# Mutational analysis of a minibinder against a CENP-V/GFA domain protein

The binder covered a surface formed mainly by strands and loops of a CENP-V/GFA domain-containing protein from Sordariomycetes, where hydrophobic side chains lay among polar and charged groups. Nothing was measured in the laboratory: all structures were predicted, and each effect was judged from the computed interface.

Target sequence: MASVKGSCNCGSITVSLATPPSKTVACHCRNCRRAGGPYSINYVVDESEVKVDDAQNTLNEYEDYKTASGNLARRNFCKACGSPIYTIDITMPGKLLIKASLFDDIVEDRMDVFLDRKIQWSG

Starting binder, 63 residues: QTKAERIFNKMLVASKGDPELRSMAMKAFYENVDNFSVDILKAVLRKGSDLPEYRELLKEANQ

Computed backbone of the complex, before any changes:
Amino acid sequence: MASVKGSCNCGSITVSLATPPSKTVACHCRNCRRAGGPYSINYVVDESEVKVDDAQNTLNEYEDYKTASGNLARRNFCKACGSPIYTIDITMPGKLLIKASLFDDIVEDRMDVFLDRKIQWSG
Amino acid sequence: QTKAERIFNKMLVASKGDPELRSMAMKAFYENVDNFSVDILKAVLRKGSDLPEYRELLKEANQ
Repeated sequence: MASVKGSCNCGSITVSLATPPSKTVACHCRNCRRAGGPYSINYVVDESEVKVDDAQNTLNEYEDYKTASGNLARRNFCKACGSPIYTIDITMPGKLLIKASLFDDIVEDRMDVFLDRKIQWSG
Repeated sequence: QTKAERIFNKMLVASKGDPELRSMAMKAFYENVDNFSVDILKAVLRKGSDLPEYRELLKEANQ
């Protein structure tokens, strides 16, 4: 099975997944909306199954201590174009929350977290 | 939305003032995204059973 590849807007960072996840996770909390639009949409993957190519050194990290879960979120983004790339939740070492929006084809099966905070008009 | 997803989101609302309990729920969810079921939630609900809302959700999970 071929890996899938996504990129940030400027192309300086690419992300390859060895096995496409079967589901996305949409997080509706305030910080995830600020990072992703109406919500952030993610693949939850083992770090060992992800390749992040950052040859131009544009990947940068923001430590978000004010999350809805109460956990530190390490939000990684492209400093050249602003695209969010992935997040690490401190309580789940070895997992990356990869922004599914980096990929042209996004898995349709979706689960929602913090659904009580969903913007009413968003799908 | 499955029964498991509905119960999970209610757990997040009910545990708003309890970061440790909320974190346990989030961890259970993220570890089991591909095979998410009501059974996964029951362990967290039992651990949080001092919270009346969690006891009610555990009853729902058993139905």

Each round mutated the best binder so far, termed the template.

## 1. R to I at position 22

Binder R22, in helix 2, hydrogen-bonded to the target's A68 backbone and lay against its S69 and F114. Mutation to I rendered the binder more potent in predicted binding and was carried forward. I22 kept the packing, and probably helped by removing a positive charge near target R117.

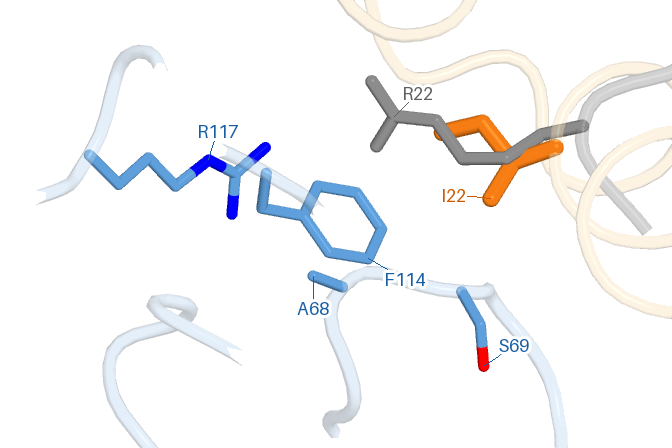
R to I at position 22, with the old side chain gray, the new one orange and target A68, S69, F114 and R117 blue. The close-ups each come from a single predicted structure, whose polar contacts are dashed; some don't hold up in repeat predictions, and the text doesn't count them.

## 2. F to Y at position 29

Binder F29, in helix 2, rested on target V25, M111 and V113. The model suggested that Y left affinity far lower than before, and the template was retained. Y29 lost target V113, implying that this hydrophobic patch poorly accommodated a larger, more polar ring.

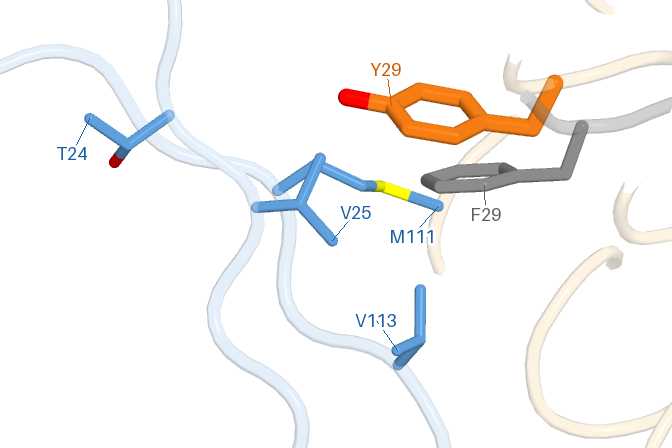
F to Y at position 29, with target T24, V25, M111 and V113.

## 3. Y to F at position 30 and P to E at position 52

Binder Y30, in helix 2, contacted target V44, M92 and L97; P52, in helix 4, had no consistent partner. The pair rendered the modelled binder far less sticky toward the target and was discarded. F30 kept the same partners and E52 gained none, but binder M26, K27 and V33 lost contacts. Neither mutation could be blamed individually.

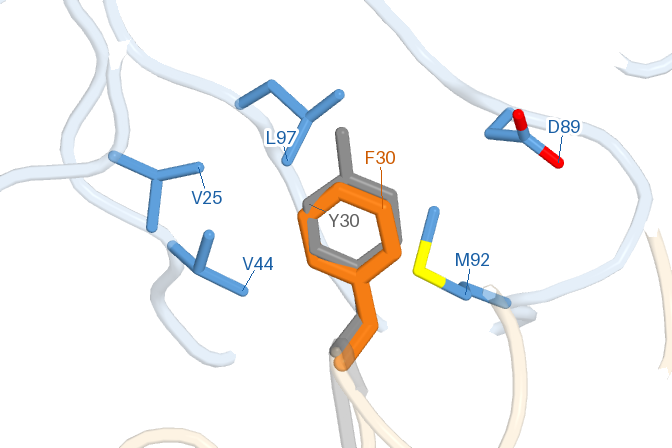
Y to F at position 30, with target V25, V44, D89, M92 and L97.

## 4. D to E at position 34

Binder D34, in a loop, hydrogen-bonded to target S22. With E, the predicted complex seemed more tightly bound, and this became the template. E34 kept that bond, added another to the S22 backbone and packed against target P21 and S22, probably owing to its longer reach.

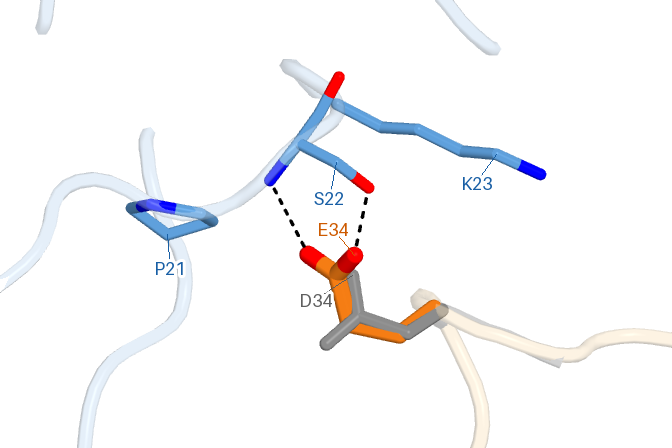
D to E at position 34, with target P21, S22 and K23.

## 5. N to L at position 9

Binder N9, in helix 1, hydrogen-bonded to the backbone of target D112, F114 and L115. With L, computed affinity fell sharply, and the template stood. The binder could no longer be placed reliably, plausibly because L, although similar in size, lacks the amide that made those bonds.

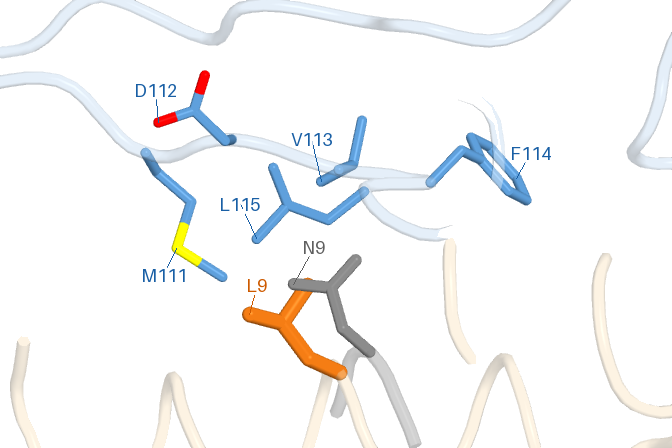
N to L at position 9, with target M111 through L115.

## 6. V to G at position 13

Binder V13, in helix 1, leaned on target D116. Mutation to G rendered the binder far less potent in predicted binding and was rejected. G13 only grazed D116. Both lost packing and the tendency of glycine to destabilize helices may have contributed.

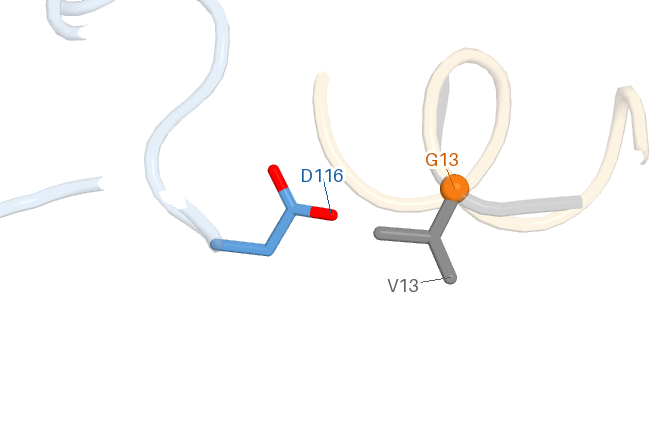
V to G at position 13, with target D116.

## 7. N to V at position 9

Binder N9, still bonded to the target backbone and packed against target L115, was replaced by the branched V. The model suggested that this left affinity far lower, so N9 stayed. No reliable binding arrangement emerged, again pointing to a need for side-chain hydrogen bonds here.

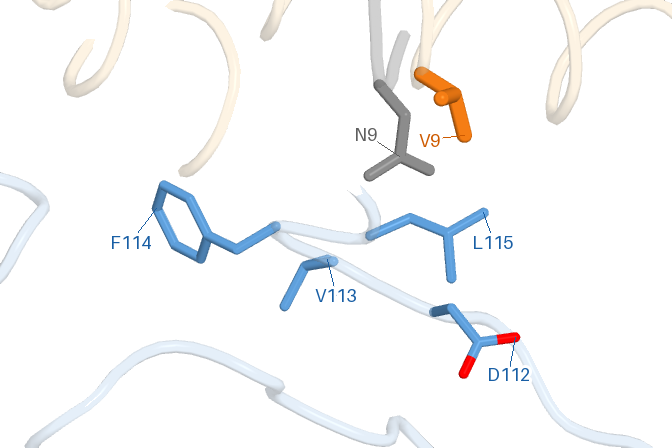
N to V at position 9, with target D112 through L115.

## 8. E to F at position 5

Binder E5, in helix 1, touched target M111 and hydrogen-bonded to the backbone of the similarly charged target D112. In this round, F rendered the modelled binder far less sticky and was not kept. F5 retained only M111, suggesting that the polar interactions of E outweighed any repulsion from D112.

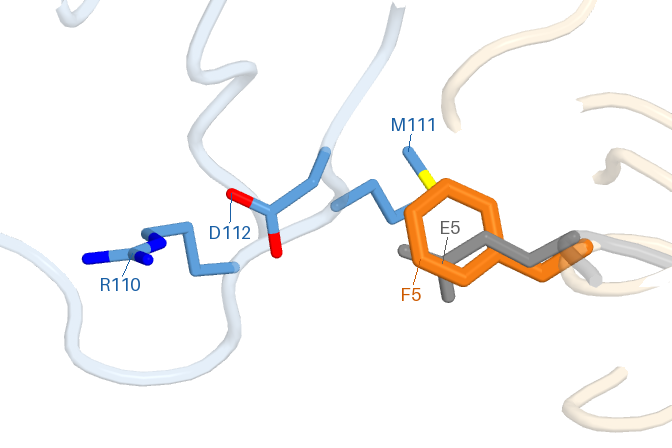
E to F at position 5, with target R110, M111 and D112.

## 9. L to S at position 12

Binder L12, in helix 1, lay against target F114. With S, the predicted complex seemed more loosely bound, and the template was unchanged. S12 still touched F114 and hydrogen-bonded to target D116, but binder N9 lost its bond to the F114 backbone. The new bond apparently could not offset this and the reduced hydrophobic surface.

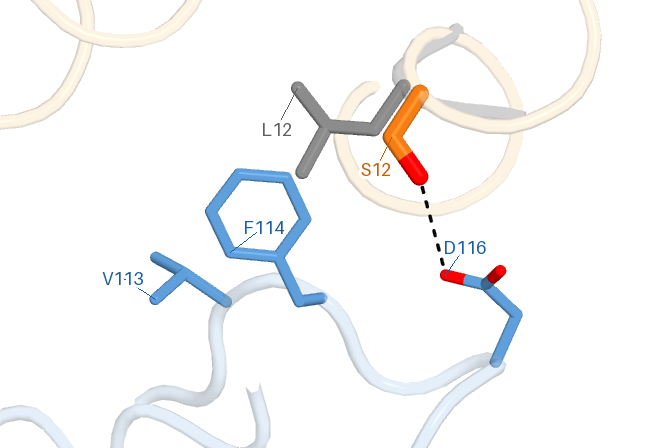
L to S at position 12, with target V113, F114 and D116.

## 10. F to W at position 8 and Y to M at position 30

Binder F8, in helix 1, touched target V113, while Y30 spanned target V44, M92 and L97. With both mutations, computed affinity fell steeply, and neither was retained. W8 hydrogen-bonded to the target D112 backbone, while binder E5 and N9 lost their bonds to it; M30 reached only M92. Either change might have been responsible.

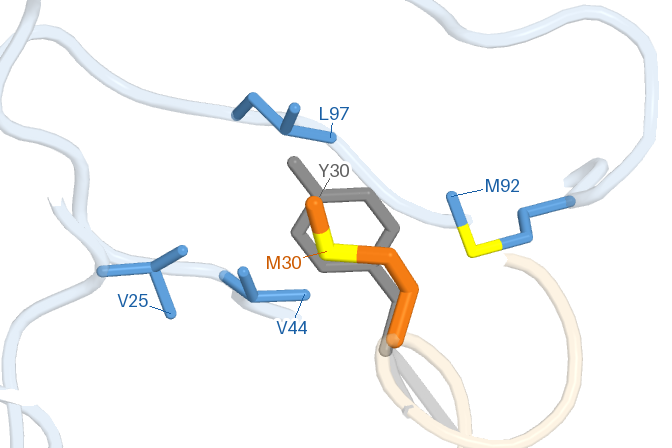
Y to M at position 30, with target V25, V44, M92 and L97.

## 11. F to V at position 29

Binder F29 still covered target V25, M111 and V113. Mutation to V rendered the binder more potent in predicted binding and entered the template. V29 kept these partners, while binder F8 reached target M111, Y30 reached target D89, and E5 exchanged its target D112 contact for a salt bridge with target K23. The smaller hydrophobic residue may have let its neighbors settle closer.

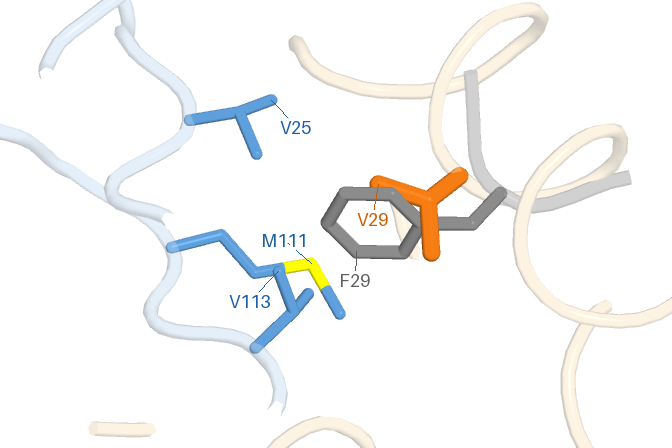
F to V at position 29, with target V25, M111 and V113.

## 12. P to L at position 19

Binder P19, in helix 2, lightly brushed target S69 and G70. The model suggested that L left affinity far lower than before, so P19 remained. L19 pressed on G70, while binder L12 lost target V113 and V29 lost target V25 and V113. The added bulk may have shifted the binder off the hydrophobic patch.

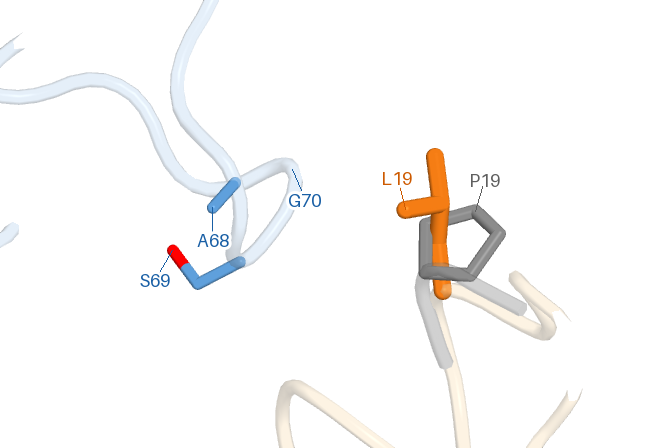
P to L at position 19, with target A68, S69 and G70.

## 13. E to K at positions 5 and 34

Binder E5 paired with target K23 and touched target M111; E34 engaged target P21 and S22. The two charge reversals rendered the modelled binder far less sticky and were discarded. Its placement became uncertain. Repulsion from K23 was a plausible cause, although the mutations were not tested separately.

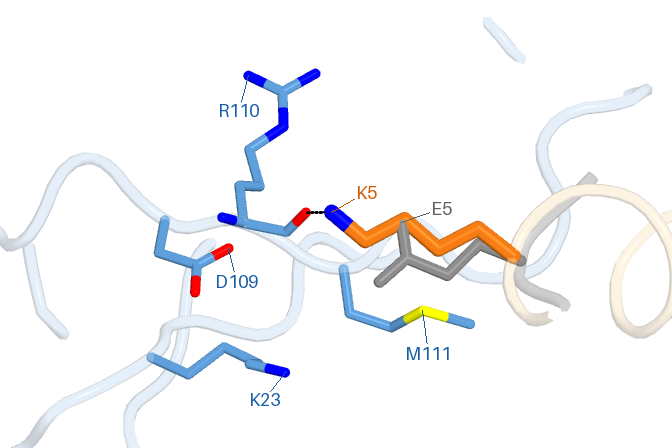
E to K at position 5, with target K23, D109, R110 and M111.

## 14. K to L at position 27

Binder K27, in helix 2, hydrogen-bonded to the target T91 backbone. With L, the predicted complex seemed more loosely bound, and K27 was kept. L27 packed against target M92 instead, apparently a poor exchange for the hydrogen bond.

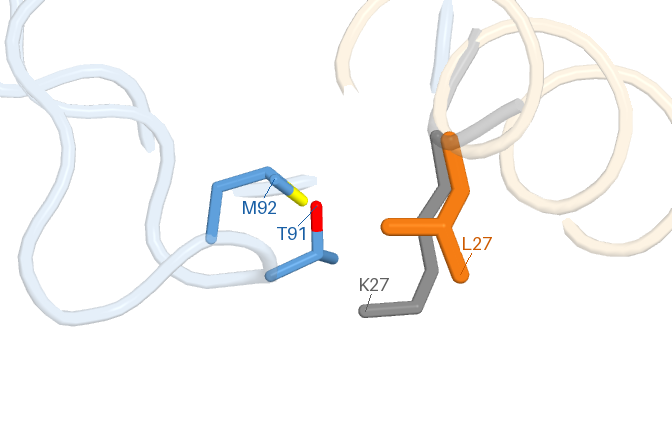
K to L at position 27, with target T91 and M92.

## 15. L to Q at position 12 and F to L at position 36

Binder L12 contacted target V113 and F114, and binder loop residue F36 touched target M111. With these mutations, computed affinity fell, and the template stood. Q12 bonded to the F114 backbone but lost V113, while L36 kept M111. Binder N9 lost its bonds to target F114 and L115, so Q12 may have competed with it, though a role for L36 was not excluded.

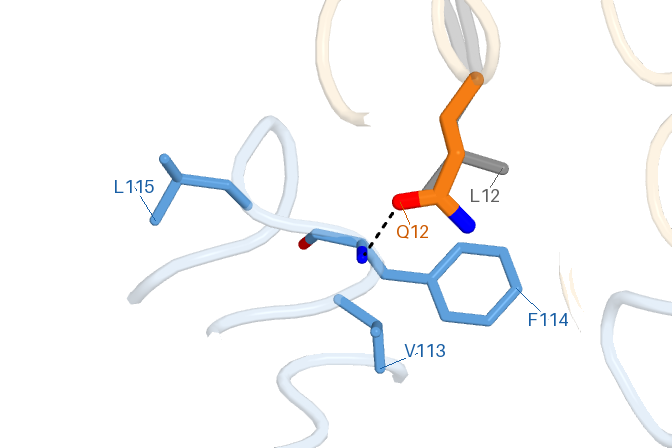
L to Q at position 12, with target V113, F114 and L115.

## 16. P to G at position 19

Binder P19 made only marginal contact with target S69 and G70. Mutation to G left predicted binding potency about the same and was not adopted. G19 skimmed target A68 and S69, consistent with a position that tolerated a small residue better than a bulky one.

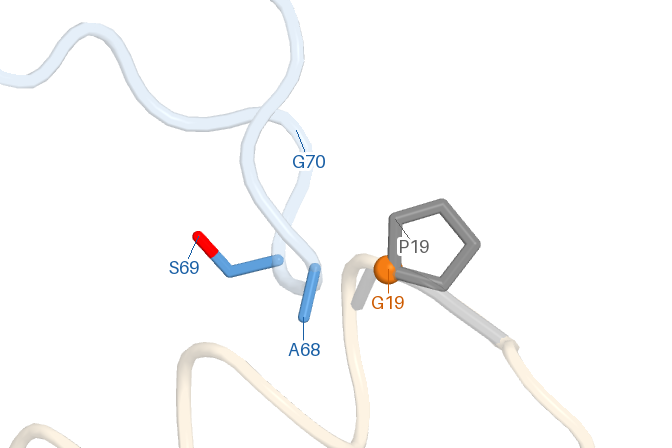
P to G at position 19, with target A68, S69 and G70.

## 17. K to R at position 16 and D to H at position 18

Binder loop residues K16 and D18 had no persistent target contacts. The model suggested that the pair left affinity higher than before, and both were kept. R16 formed a salt bridge with target D116, whereas H18 found no regular partner. The bridge was a plausible explanation, but its contribution was not isolated.

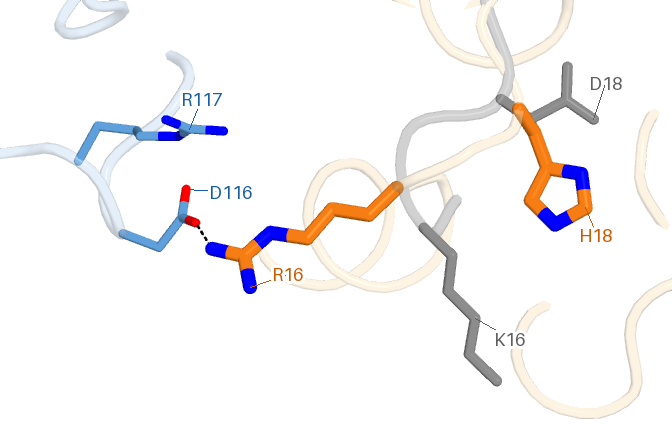
K to R at position 16 and D to H at position 18, with target D116 and R117.

## Final design and target preferences

The best design came from round 17 and was predicted to bind far better than the start. It carried the new residues R16, H18, I22, V29 and E34.

Final binder: QTKAERIFNKMLVASRGHPELISMAMKAVYENVENFSVDILKAVLRKGSDLPEYRELLKEANQ

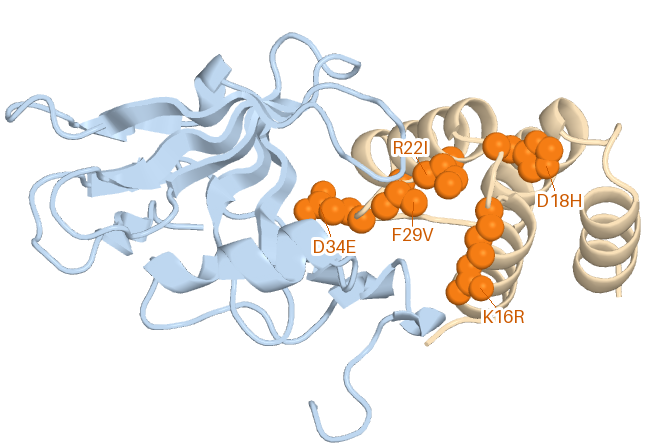
The final complex, with the target pale blue, the binder pale orange and the mutated side chains as orange spheres.

The predictions favored hydrophobic coverage of target V25, M111, V113 and F114, supplied by binder F8, L12, I22, M26, V29 and F36. At position 29, compact V was preferred to either aromatic ring. Binder Y30 covered target V44, M92 and L97, although it was only ever mutated alongside another residue.

Among polar contacts, they favored an amide at binder position 9 to bond with the target backbone, E5 and E34 facing the target's P21 to K23 loop, and K27 reaching the target T91 backbone. Target D116 was best met by binder V13 and, probably, R16.

The predictions disfavored hydrophobic replacements at binder positions 5, 9 and 27, a polar residue at 12, G at 13, bulk at 19, and positive charges at 5 and 34 together.